User: What is the target, and where does the antibody sit on it?

Advisor: It is a DUF1508 domain-containing protein from Variovorax, possibly just one domain of it. The site covers several strands and their adjoining loops, toward the N-terminal end.

User: Here is the target sequence: MKYVVIPLRGGRWVWELRDAEGVAVCGSTSNFATRDAALQAIHAVRALTQRAKIFDPLGNVLEVGTTERATPNASNSKPS

The starting antibody Fv is: VH: EVQLVESGGGLVQPGGSLRLSCAASGYTADDYQIHWVRQAPGKGLEWVGMILADEGIIRFNPNFKDRFTISADTSKNTAYLQMNSLRAEDTAVYYCATLDEAIGFFAYWGQGTLVTVSS VL: DIQMTQSPSSLSASVGDRVTITCKSSQSLYIFKFLGDKLAWYQQKPGKAPKLLIYWGDYLESGVPSRFSGSGSGTDFTLTISSLQPEDFATYYCQQSLISPRTFGQGTKVEIK

Modelled complex:
Amino acid sequence: MKYVVIPLRGGRWVWELRDAEGVAVCGSTSNFATRDAALQAIHAVRALTQRAKIFDPLGNVLEVGTTERATPNASNSKPS
Amino acid sequence: EVQLVESGGGLVQPGGSLRLSCAASGYTADDYQIHWVRQAPGKGLEWVGMILADEGIIRFNPNFKDRFTISADTSKNTAYLQMNSLRAEDTAVYYCATLDEAIGFFAYWGQGTLVTVSS
Amino acid sequence: DIQMTQSPSSLSASVGDRVTITCKSSQSLYIFKFLGDKLAWYQQKPGKAPKLLIYWGDYLESGVPSRFSGSGSGTDFTLTISSLQPEDFATYYCQQSLISPRTFGQGTKVEIK
Repeated sequence: MKYVVIPLRGGRWVWELRDAEGVAVCGSTSNFATRDAALQAIHAVRALTQRAKIFDPLGNVLEVGTTERATPNASNSKPS
Repeated sequence: EVQLVESGGGLVQPGGSLRLSCAASGYTADDYQIHWVRQAPGKGLEWVGMILADEGIIRFNPNFKDRFTISADTSKNTAYLQMNSLRAEDTAVYYCATLDEAIGFFAYWGQGTLVTVSS
Repeated sequence: DIQMTQSPSSLSASVGDRVTITCKSSQSLYIFKFLGDKLAWYQQKPGKAPKLLIYWGDYLESGVPSRFSGSGSGTDFTLTISSLQPEDFATYYCQQSLISPRTFGQGTKVEIK
């Protein structure tokens, strides 16, 4: 997977996360005035996603986040 | 600038095998992503599959997975399409292509190599 | 898979004509607010590889003449050549990049009348 910083018309920037095939998985909901601002937004997403919990539509926790860095068998704490 | 050159096409009998090569220049091995796209005579374009060589990730159009394999030699900046159990309907020009990283579409193509499967 | 259907399959036109080619996808190609739809147009001349003309529905690739334009969104897209030139007689393909496998339209051949 890779993050890509992308210039738009008018000198604005966005980012996408793409899979190995180059197909977009997710992307920024905002645009940015500079490439560096888009890059910093990517860093913020990378820092936050490990800790994010997963909820069902009723607001119950399905999975808790993790603070562990990449390991060969990176597993999240499961709700129970 | 990214440049791609295919080779290895030719005439082969049904049931035979052939290996195509795609030599790439103008980018590093860690950005080495090569797609194969084919075009039967007088027909449209069909995506075959791809390799991301530095991570060893391979993806196929489901129509080709059983008979074709994709590999790469990163020391040579070359990707390979191994085609086995060839059929007449595999007759096509085979292109390699790569995405422009910002655009995410095939901006760079080789000239193509013709594979003819005939008795 | 997303099916891409082009219309017409072929057309004949004279130099100077305005030409339109349509492409319909079996599902919406829109996904991100600030990028266009995941749709490209390619030109292919006989014996040559396809050439990228338009990406994200309406962005013009560098070096492509301004007589080419893309329009439409969601499932319905149009390639327009505002004043056909002799070098524009070719086959044109749309292609989606939203979902694997990447799929192409069947092509539209533009011939000289």

How should I read the results?

Advisor: Every structure and outcome here comes from a structure prediction model, with no binding measured. Numbering runs sequentially along each chain, without an antibody scheme. Antibody residues carry VH or VL, and unlabelled residues belong to the target. Each round is compared with the template, the best design so far.

User: What happens with VH p.Glu55Asp and VL p.Tyr59Gly?

Advisor: Predicted binding is weaker, so the template stays. VL Tyr59 in CDR-L2 rests against Arg9, and glycine has no side chain to offer there. VH Glu55 in CDR-H2 has no lasting contact to lose. Removing the ring may be the cost, but the variant cannot be placed reliably.

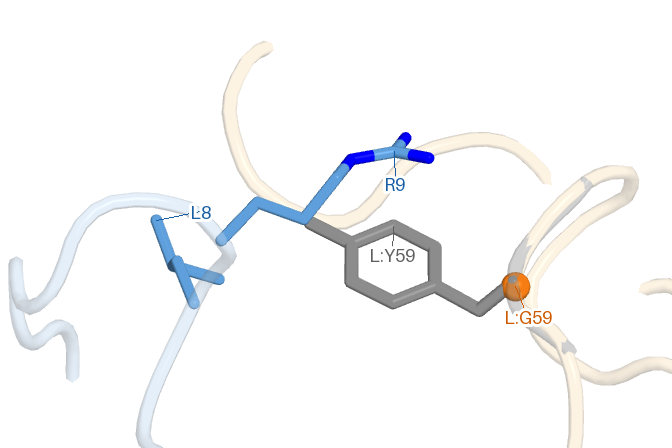
VL p.Tyr59Gly near Leu8 and Arg9, overlaid on the template's pose, with the old side chain gray, the new one orange and target residues blue. Here and below, any dashes link polar atoms that lie close in one sampled model; the discussion ignores those that don't recur across predictions.

User: How about VL p.Tyr59Glu with VL p.Ser100Val?

Advisor: The pair brings a large predicted loss and is dropped. Glutamate might seem to suit Arg9, but it gives up the ring lying there. Valine lacks the hydroxyl with which VL Ser100 in CDR-L3 hydrogen-bonds to Glu21. Either could matter, and no dependable pose emerges to tell.

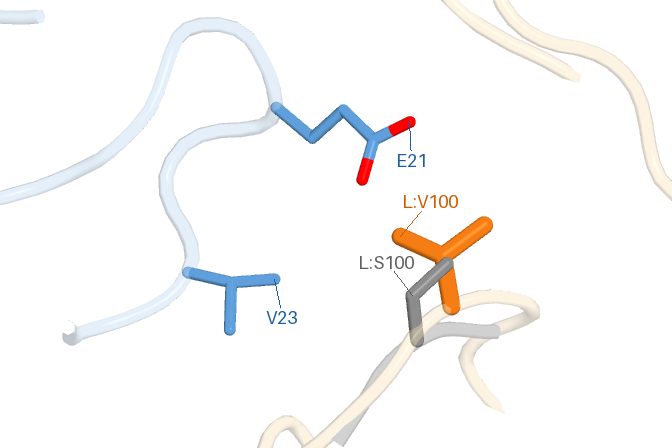
VL p.Ser100Val beside Glu21 and Val23.

User: And VH p.Arg59Leu with VH p.Gly104Glu?

Advisor: This underperforms badly in silico, leaving the template unchanged. VH Arg59 in CDR-H2 grazes the acidic Asp19 and Glu21, while VH Gly104 in CDR-H3 brushes Arg18. Losing a positive charge and adding a bulky negative one may be unwelcome near those acids, though the variant's placement is uncertain.

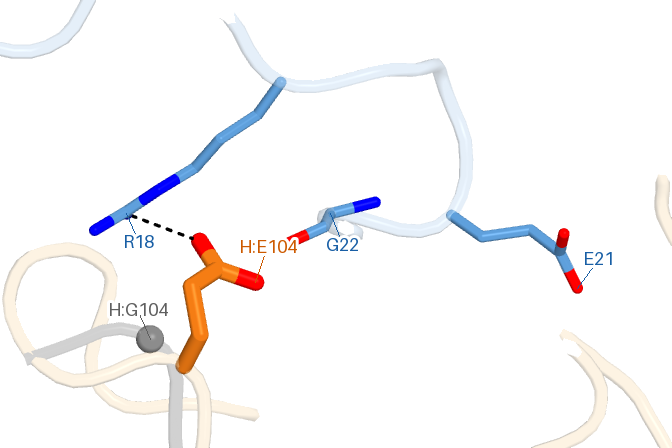
VH p.Gly104Glu with Arg18, Glu21 and Gly22.

User: What do VH p.Asp100Tyr, VL p.Phe34Thr and VL p.Lys38Asn do?

Advisor: They are expected to reduce affinity sharply and are discarded. In CDR-L1, VL Lys38 forms a salt bridge with Glu16 that neutral asparagine cannot keep, and VL Phe34 covers Thr29, Ser30 and Asn31. VH Asp100 makes no regular contact. The salt bridge is a plausible culprit, but there is no trustworthy pose to check.

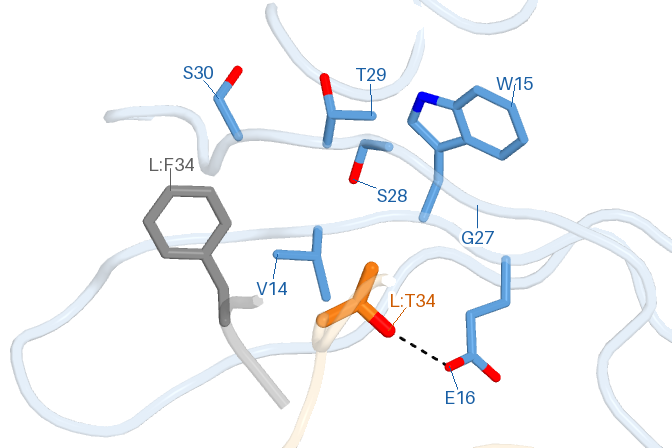
VL p.Phe34Thr near Val14 to Glu16 and Gly27 to Ser30.

User: What about VL p.Phe32Gly and VL p.Phe34Ala?

Advisor: Predicted binding is about the same, so the template stands. VL Phe32 lies against Glu16, Ala24, Cys26 and Gly27, and glycine loses that packing. VL Ala34 leaves the Thr29 to Asn31 stretch and just skims Leu8 and Val14. Despite their contacts, these CDR-L1 rings appear dispensable.

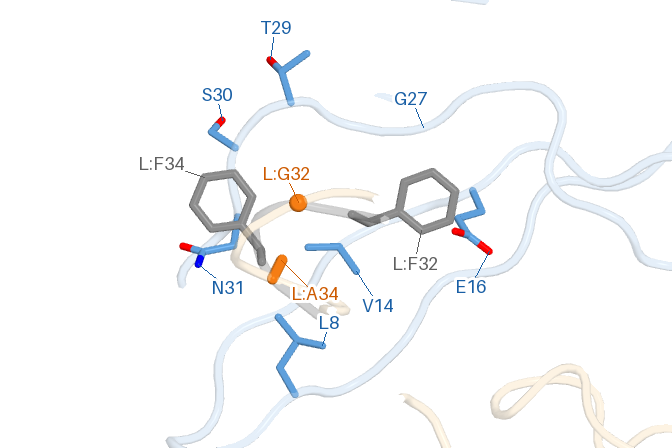
VL p.Phe34Ala and VL p.Phe32Gly with Leu8, Val14, Glu16, Gly27 and Thr29 to Asn31.

User: How do VH p.Leu52Asn and VL p.Gly36Pro fare?

Advisor: They give a predicted gain and become the template. VH Asn52 in CDR-H2 keeps leucine's packing against Ala20 and adds a hydrogen bond to its backbone. VL Pro36 lightly meets Val14 and Glu16, which glycine does not, and may stiffen CDR-L1.

Elsewhere, VH Glu55 now hydrogen-bonds to the Met1 backbone and meets Ala20. VL Phe32 shifts from Glu16 and Gly27 to Thr29, and VH His35 leaves Glu21. Neither swap can take sole credit.

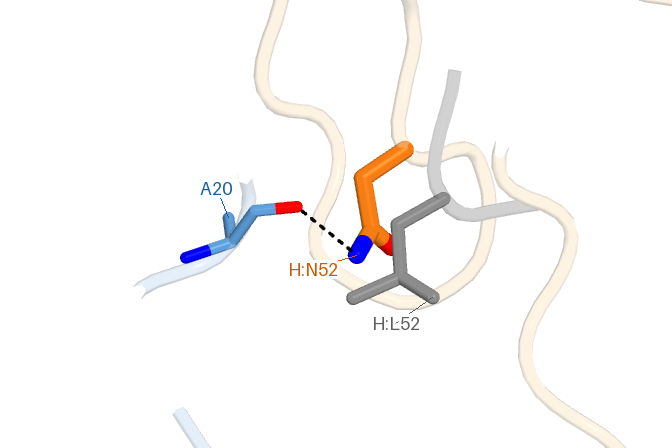
VH p.Leu52Asn beside Ala20.

User: What about VL p.Phe32Thr with VL p.Phe34Ala?

Advisor: Predicted binding is stronger, and both carry forward. VL Thr32 retains the contact with Thr29 and hydrogen-bonds to the Ser28 backbone, which phenylalanine's side chain cannot do. VL Ala34 sits against Thr29 and Ser30 instead of Ser30 and Asn31.

Smaller side chains may let the loop settle closer, since VL Ile31 gains Ala24, VL Leu35 gains Glu16 and VL Pro36 gains Leu8. The earlier glycine and alanine pair uses a different template, so it does not isolate threonine's effect.

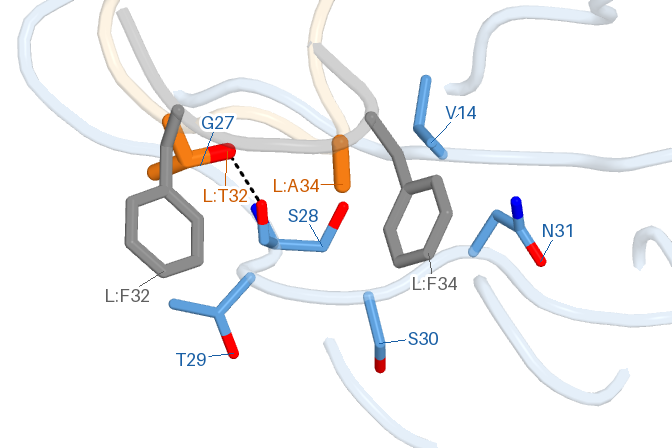
VL p.Phe34Ala and VL p.Phe32Thr with Val14 and Gly27 to Asn31.

User: And VH p.Asn52Gln, VL p.Tyr59Phe and VL p.Leu98Phe?

Advisor: The trio underperforms in silico and is set aside. The longer VH Gln52 loses the backbone hydrogen bond to Ala20. VL Phe59 still meets Arg9 but loses tyrosine's bond to that backbone and its contact with Leu8. VL Phe98 in CDR-L3 stays marginal near Val23. VH Gln33 and VH Glu55 also lose their backbone bonds, suggesting that precise polar geometry matters.

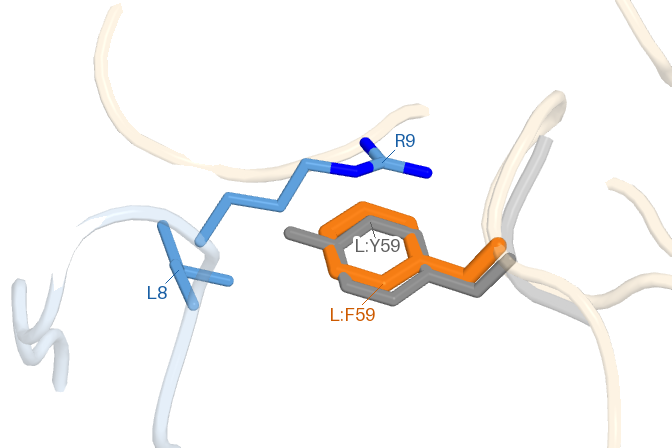
VL p.Tyr59Phe beside Leu8 and Arg9.

User: What comes of VL p.Thr32Leu and VL p.Asp37Ile?

Advisor: Predicted affinity is essentially unchanged, and the template remains. VL Leu32 keeps Thr29 but gives up the Ser28 hydrogen bond, so that bond seems optional. VL position 37 stays clear of the target with either residue, and VL Pro36 slips off Leu8.

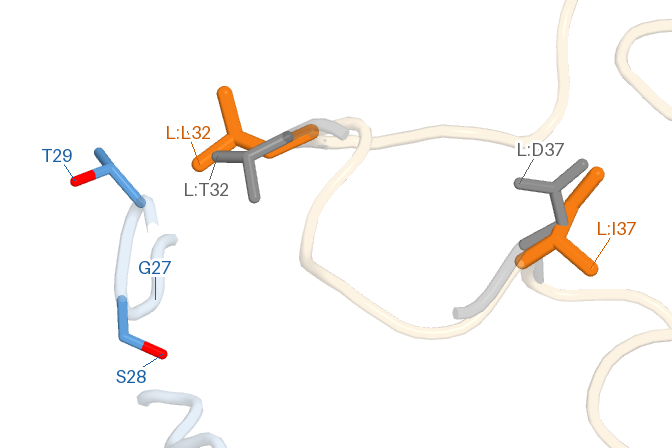
VL p.Thr32Leu and VL p.Asp37Ile with Gly27, Ser28 and Thr29.

User: How about VH p.Asp31Gln, VH p.Gln33Thr and VH p.Arg59Lys?

Advisor: They perform comparably in silico and are not kept. In this template VH Arg59 forms salt bridges with Asp19 and Glu21, and lysine preserves them. In CDR-H1, VH Gln31 loses aspartate's salt bridge with Lys2, while VH Thr33 gives up the Ala20 backbone bond and Glu21 packing. Those CDR-H1 contacts look expendable.

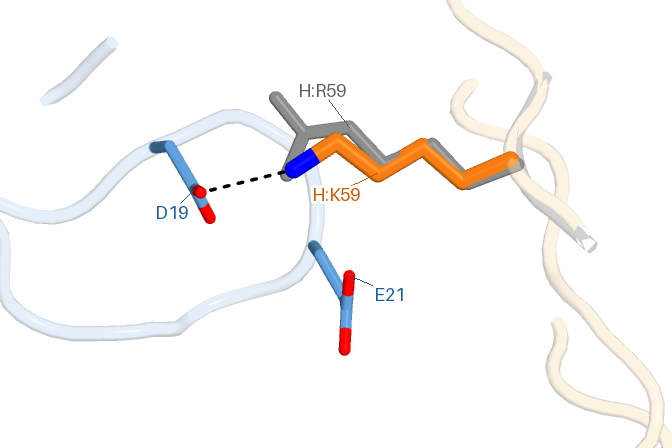
VH p.Arg59Lys with Asp19 and Glu21.

User: What about VH p.Glu55Ile, VL p.Thr32Val and VL p.Leu35Ile?

Advisor: The result is a predicted loss, so the template holds. VH Ile55 still meets Ala20 but loses the Met1 backbone bond, and VL Val32 loses the Ser28 bond. VL Ile35 keeps leucine's contacts with Val14, Glu16 and Gly27, though VL Ile31 leaves Ala24 and VL Ala34 leaves Thr29. Since leucine is tolerated at VL position 32, the Met1 bond or the looser loop is a likelier cause.

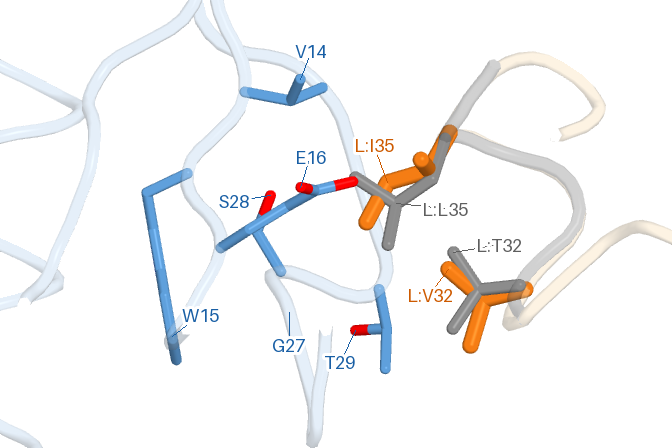
VL p.Leu35Ile and VL p.Thr32Val with Val14 to Glu16 and Gly27 to Thr29.

User: And VH p.Gln33Ile with VL p.Arg102Gly?

Advisor: Predicted binding is far weaker, and both are dropped. VL Arg102 in CDR-L3 forms a salt bridge with Glu21 and hydrogen-bonds to the Glu21 and Gly22 backbone. Glycine does none of this. VH Ile33 only brushes Ala20, like the tolerated threonine, which points toward the missing arginine. VH Trp47 also leaves Glu21 and VH Arg59 loses Asp19, and new CDR-L1 hydrogen bonds evidently do not compensate.

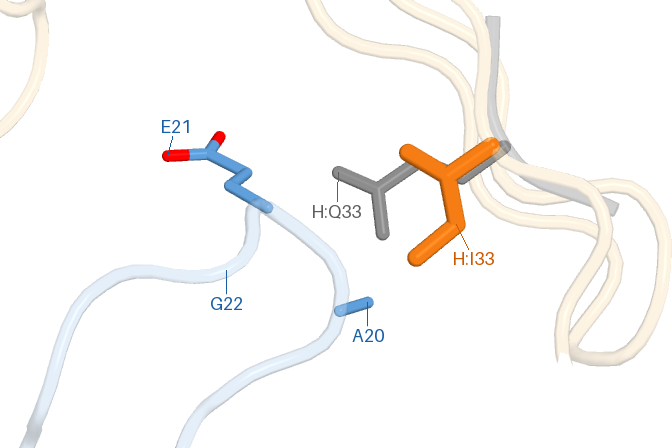
VH p.Gln33Ile near Ala20, Glu21 and Gly22.

User: What happens with VH p.Gly104Arg, VL p.Asp58Arg and VL p.Ile99Asp?

Advisor: Expected affinity falls steeply, so the template stays. VH Arg104 presses against Arg18, putting like charges together where glycine hardly reaches. In CDR-L2, VL Arg58 loses aspartate's salt bridge and backbone bond with Arg9. VL position 99 only grazes Val23 either way. VL Tyr59 and VL Arg102 also lose backbone bonds, to Arg9 and Gly22 respectively. Both new arginines seem poorly matched to their basic surroundings.

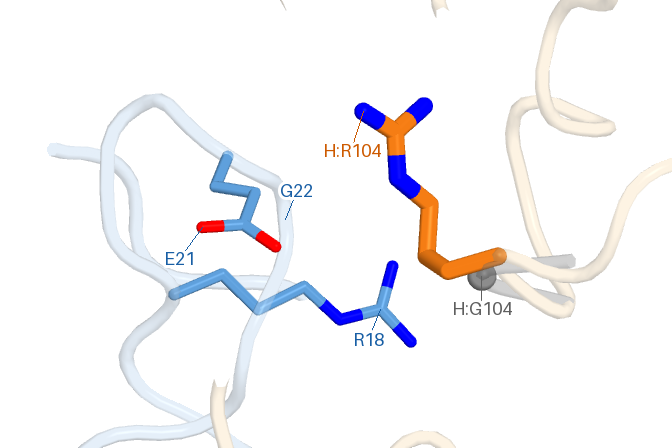
VH p.Gly104Arg with Arg18, Glu21 and Gly22.

User: How do VH p.Gln33Ala, VH p.Ala102Ile and VH p.Gly104Ala fare?

Advisor: Together they are expected to enhance affinity, and they form the new template. VH Ile102 in CDR-H3 keeps the backbone hydrogen bond to Arg18, and VH Ala104 lightly contacts Gly22 as well as Arg18. VH Ala33 surrenders glutamine's Ala20 bond and Glu21 packing. VL Trp56 gains Leu8, while VH Asp31 loses Lys2. Extra nonpolar surface may improve the fit, but the contacts do not clearly explain the gain.

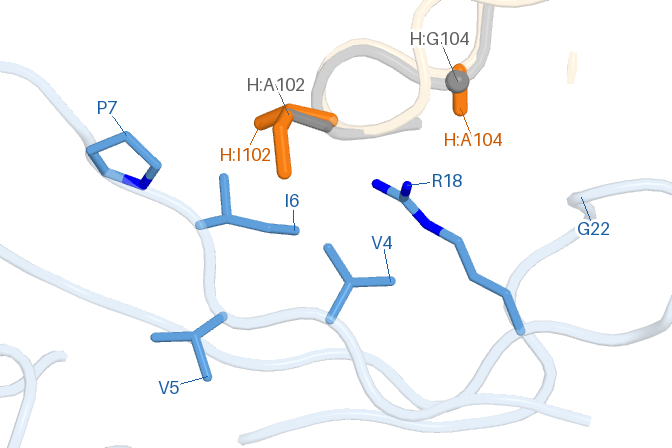
VH p.Ala102Ile and VH p.Gly104Ala with Val4 to Pro7, Arg18 and Gly22.

User: What about VL p.Ile31Leu with VL p.Thr32Leu?

Advisor: There is no clear predicted change, and the template is retained. VL Leu31 reaches Cys26 as well as Ala24. VL Leu32 keeps Thr29 and trades the Ser28 bond for packing against Gly27, which VL Leu35 loses. The exchanges seem to balance.

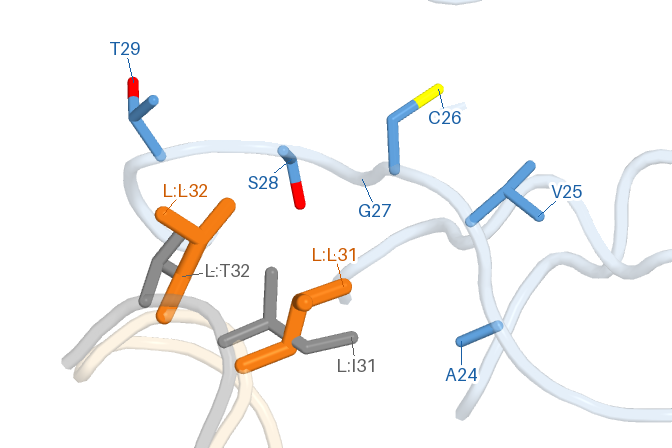
VL p.Thr32Leu and VL p.Ile31Leu along Ala24 to Thr29.

User: And VH p.Ile58Val, VL p.Ile31Leu and VL p.Ile99Thr?

Advisor: This variant roughly matches the template in silico and does not replace it. VL Leu31 again adds Cys26, with no evident benefit. VH position 58 stays off the target, and VL Thr99 merely skims Val23, where isoleucine now has no stable contact.

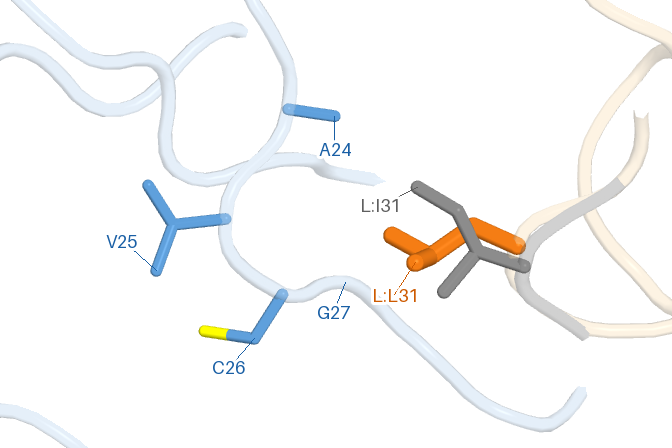
VL p.Ile31Leu along Ala24 to Gly27.

User: Which design is best overall?

Advisor: It carries VH p.Gln33Ala, p.Leu52Asn, p.Ala102Ile and p.Gly104Ala, plus VL p.Phe32Thr, p.Phe34Ala and p.Gly36Pro. Its predicted binding is far stronger than the starting design's, with a confidently modelled interface.

Its sequence is: VH: EVQLVESGGGLVQPGGSLRLSCAASGYTADDYAIHWVRQAPGKGLEWVGMINADEGIIRFNPNFKDRFTISADTSKNTAYLQMNSLRAEDTAVYYCATLDEIIAFFAYWGQGTLVTVSS VL: DIQMTQSPSSLSASVGDRVTITCKSSQSLYITKALPDKLAWYQQKPGKAPKLLIYWGDYLESGVPSRFSGSGSGTDFTLTISSLQPEDFATYYCQQSLISPRTFGQGTKVEIK

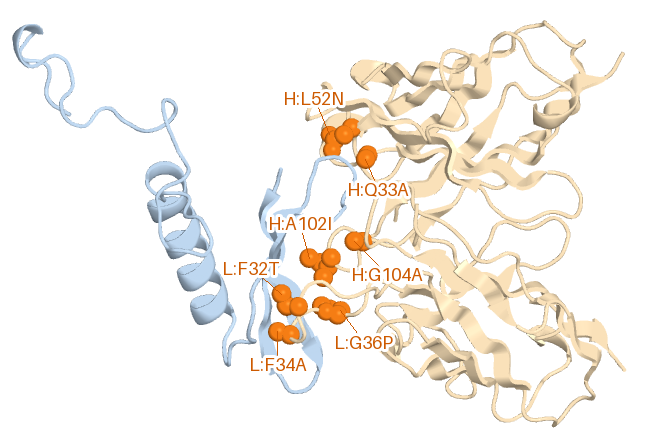
The whole final complex, with the target pale blue, the binder pale orange and side chains that differ from the start as orange spheres.

User: So what does this target want from a binder?

Advisor: The predictions favor a polar grip on the loop around Glu21. VL Arg102 and VL Ser100 hold that acid, with VH Trp47 and VH Met50 packed alongside. VH Asn52 and VH Glu55 bond to the backbones of Ala20 and Met1. Complementary charges pair VL Asp58 with Arg9, VL Lys38 with Glu16 and VH Glu101 with Lys2.

They also favor aromatic VL Trp56 and VL Tyr59 over the Ile6 to Arg9 strand, and VH Ile102 with a small VH Ala104 near Arg18. CDR-L1 is more forgiving, with threonine or leucine at VL 32, alanine at VL 34 and proline at VL 36.

They disfavor large charged residues at VH 104, arginine facing Arg9, replacing VL Tyr59 and stripping the polar partners from Glu21 or Glu16. Because swaps come in groups, each single-position preference remains an inference.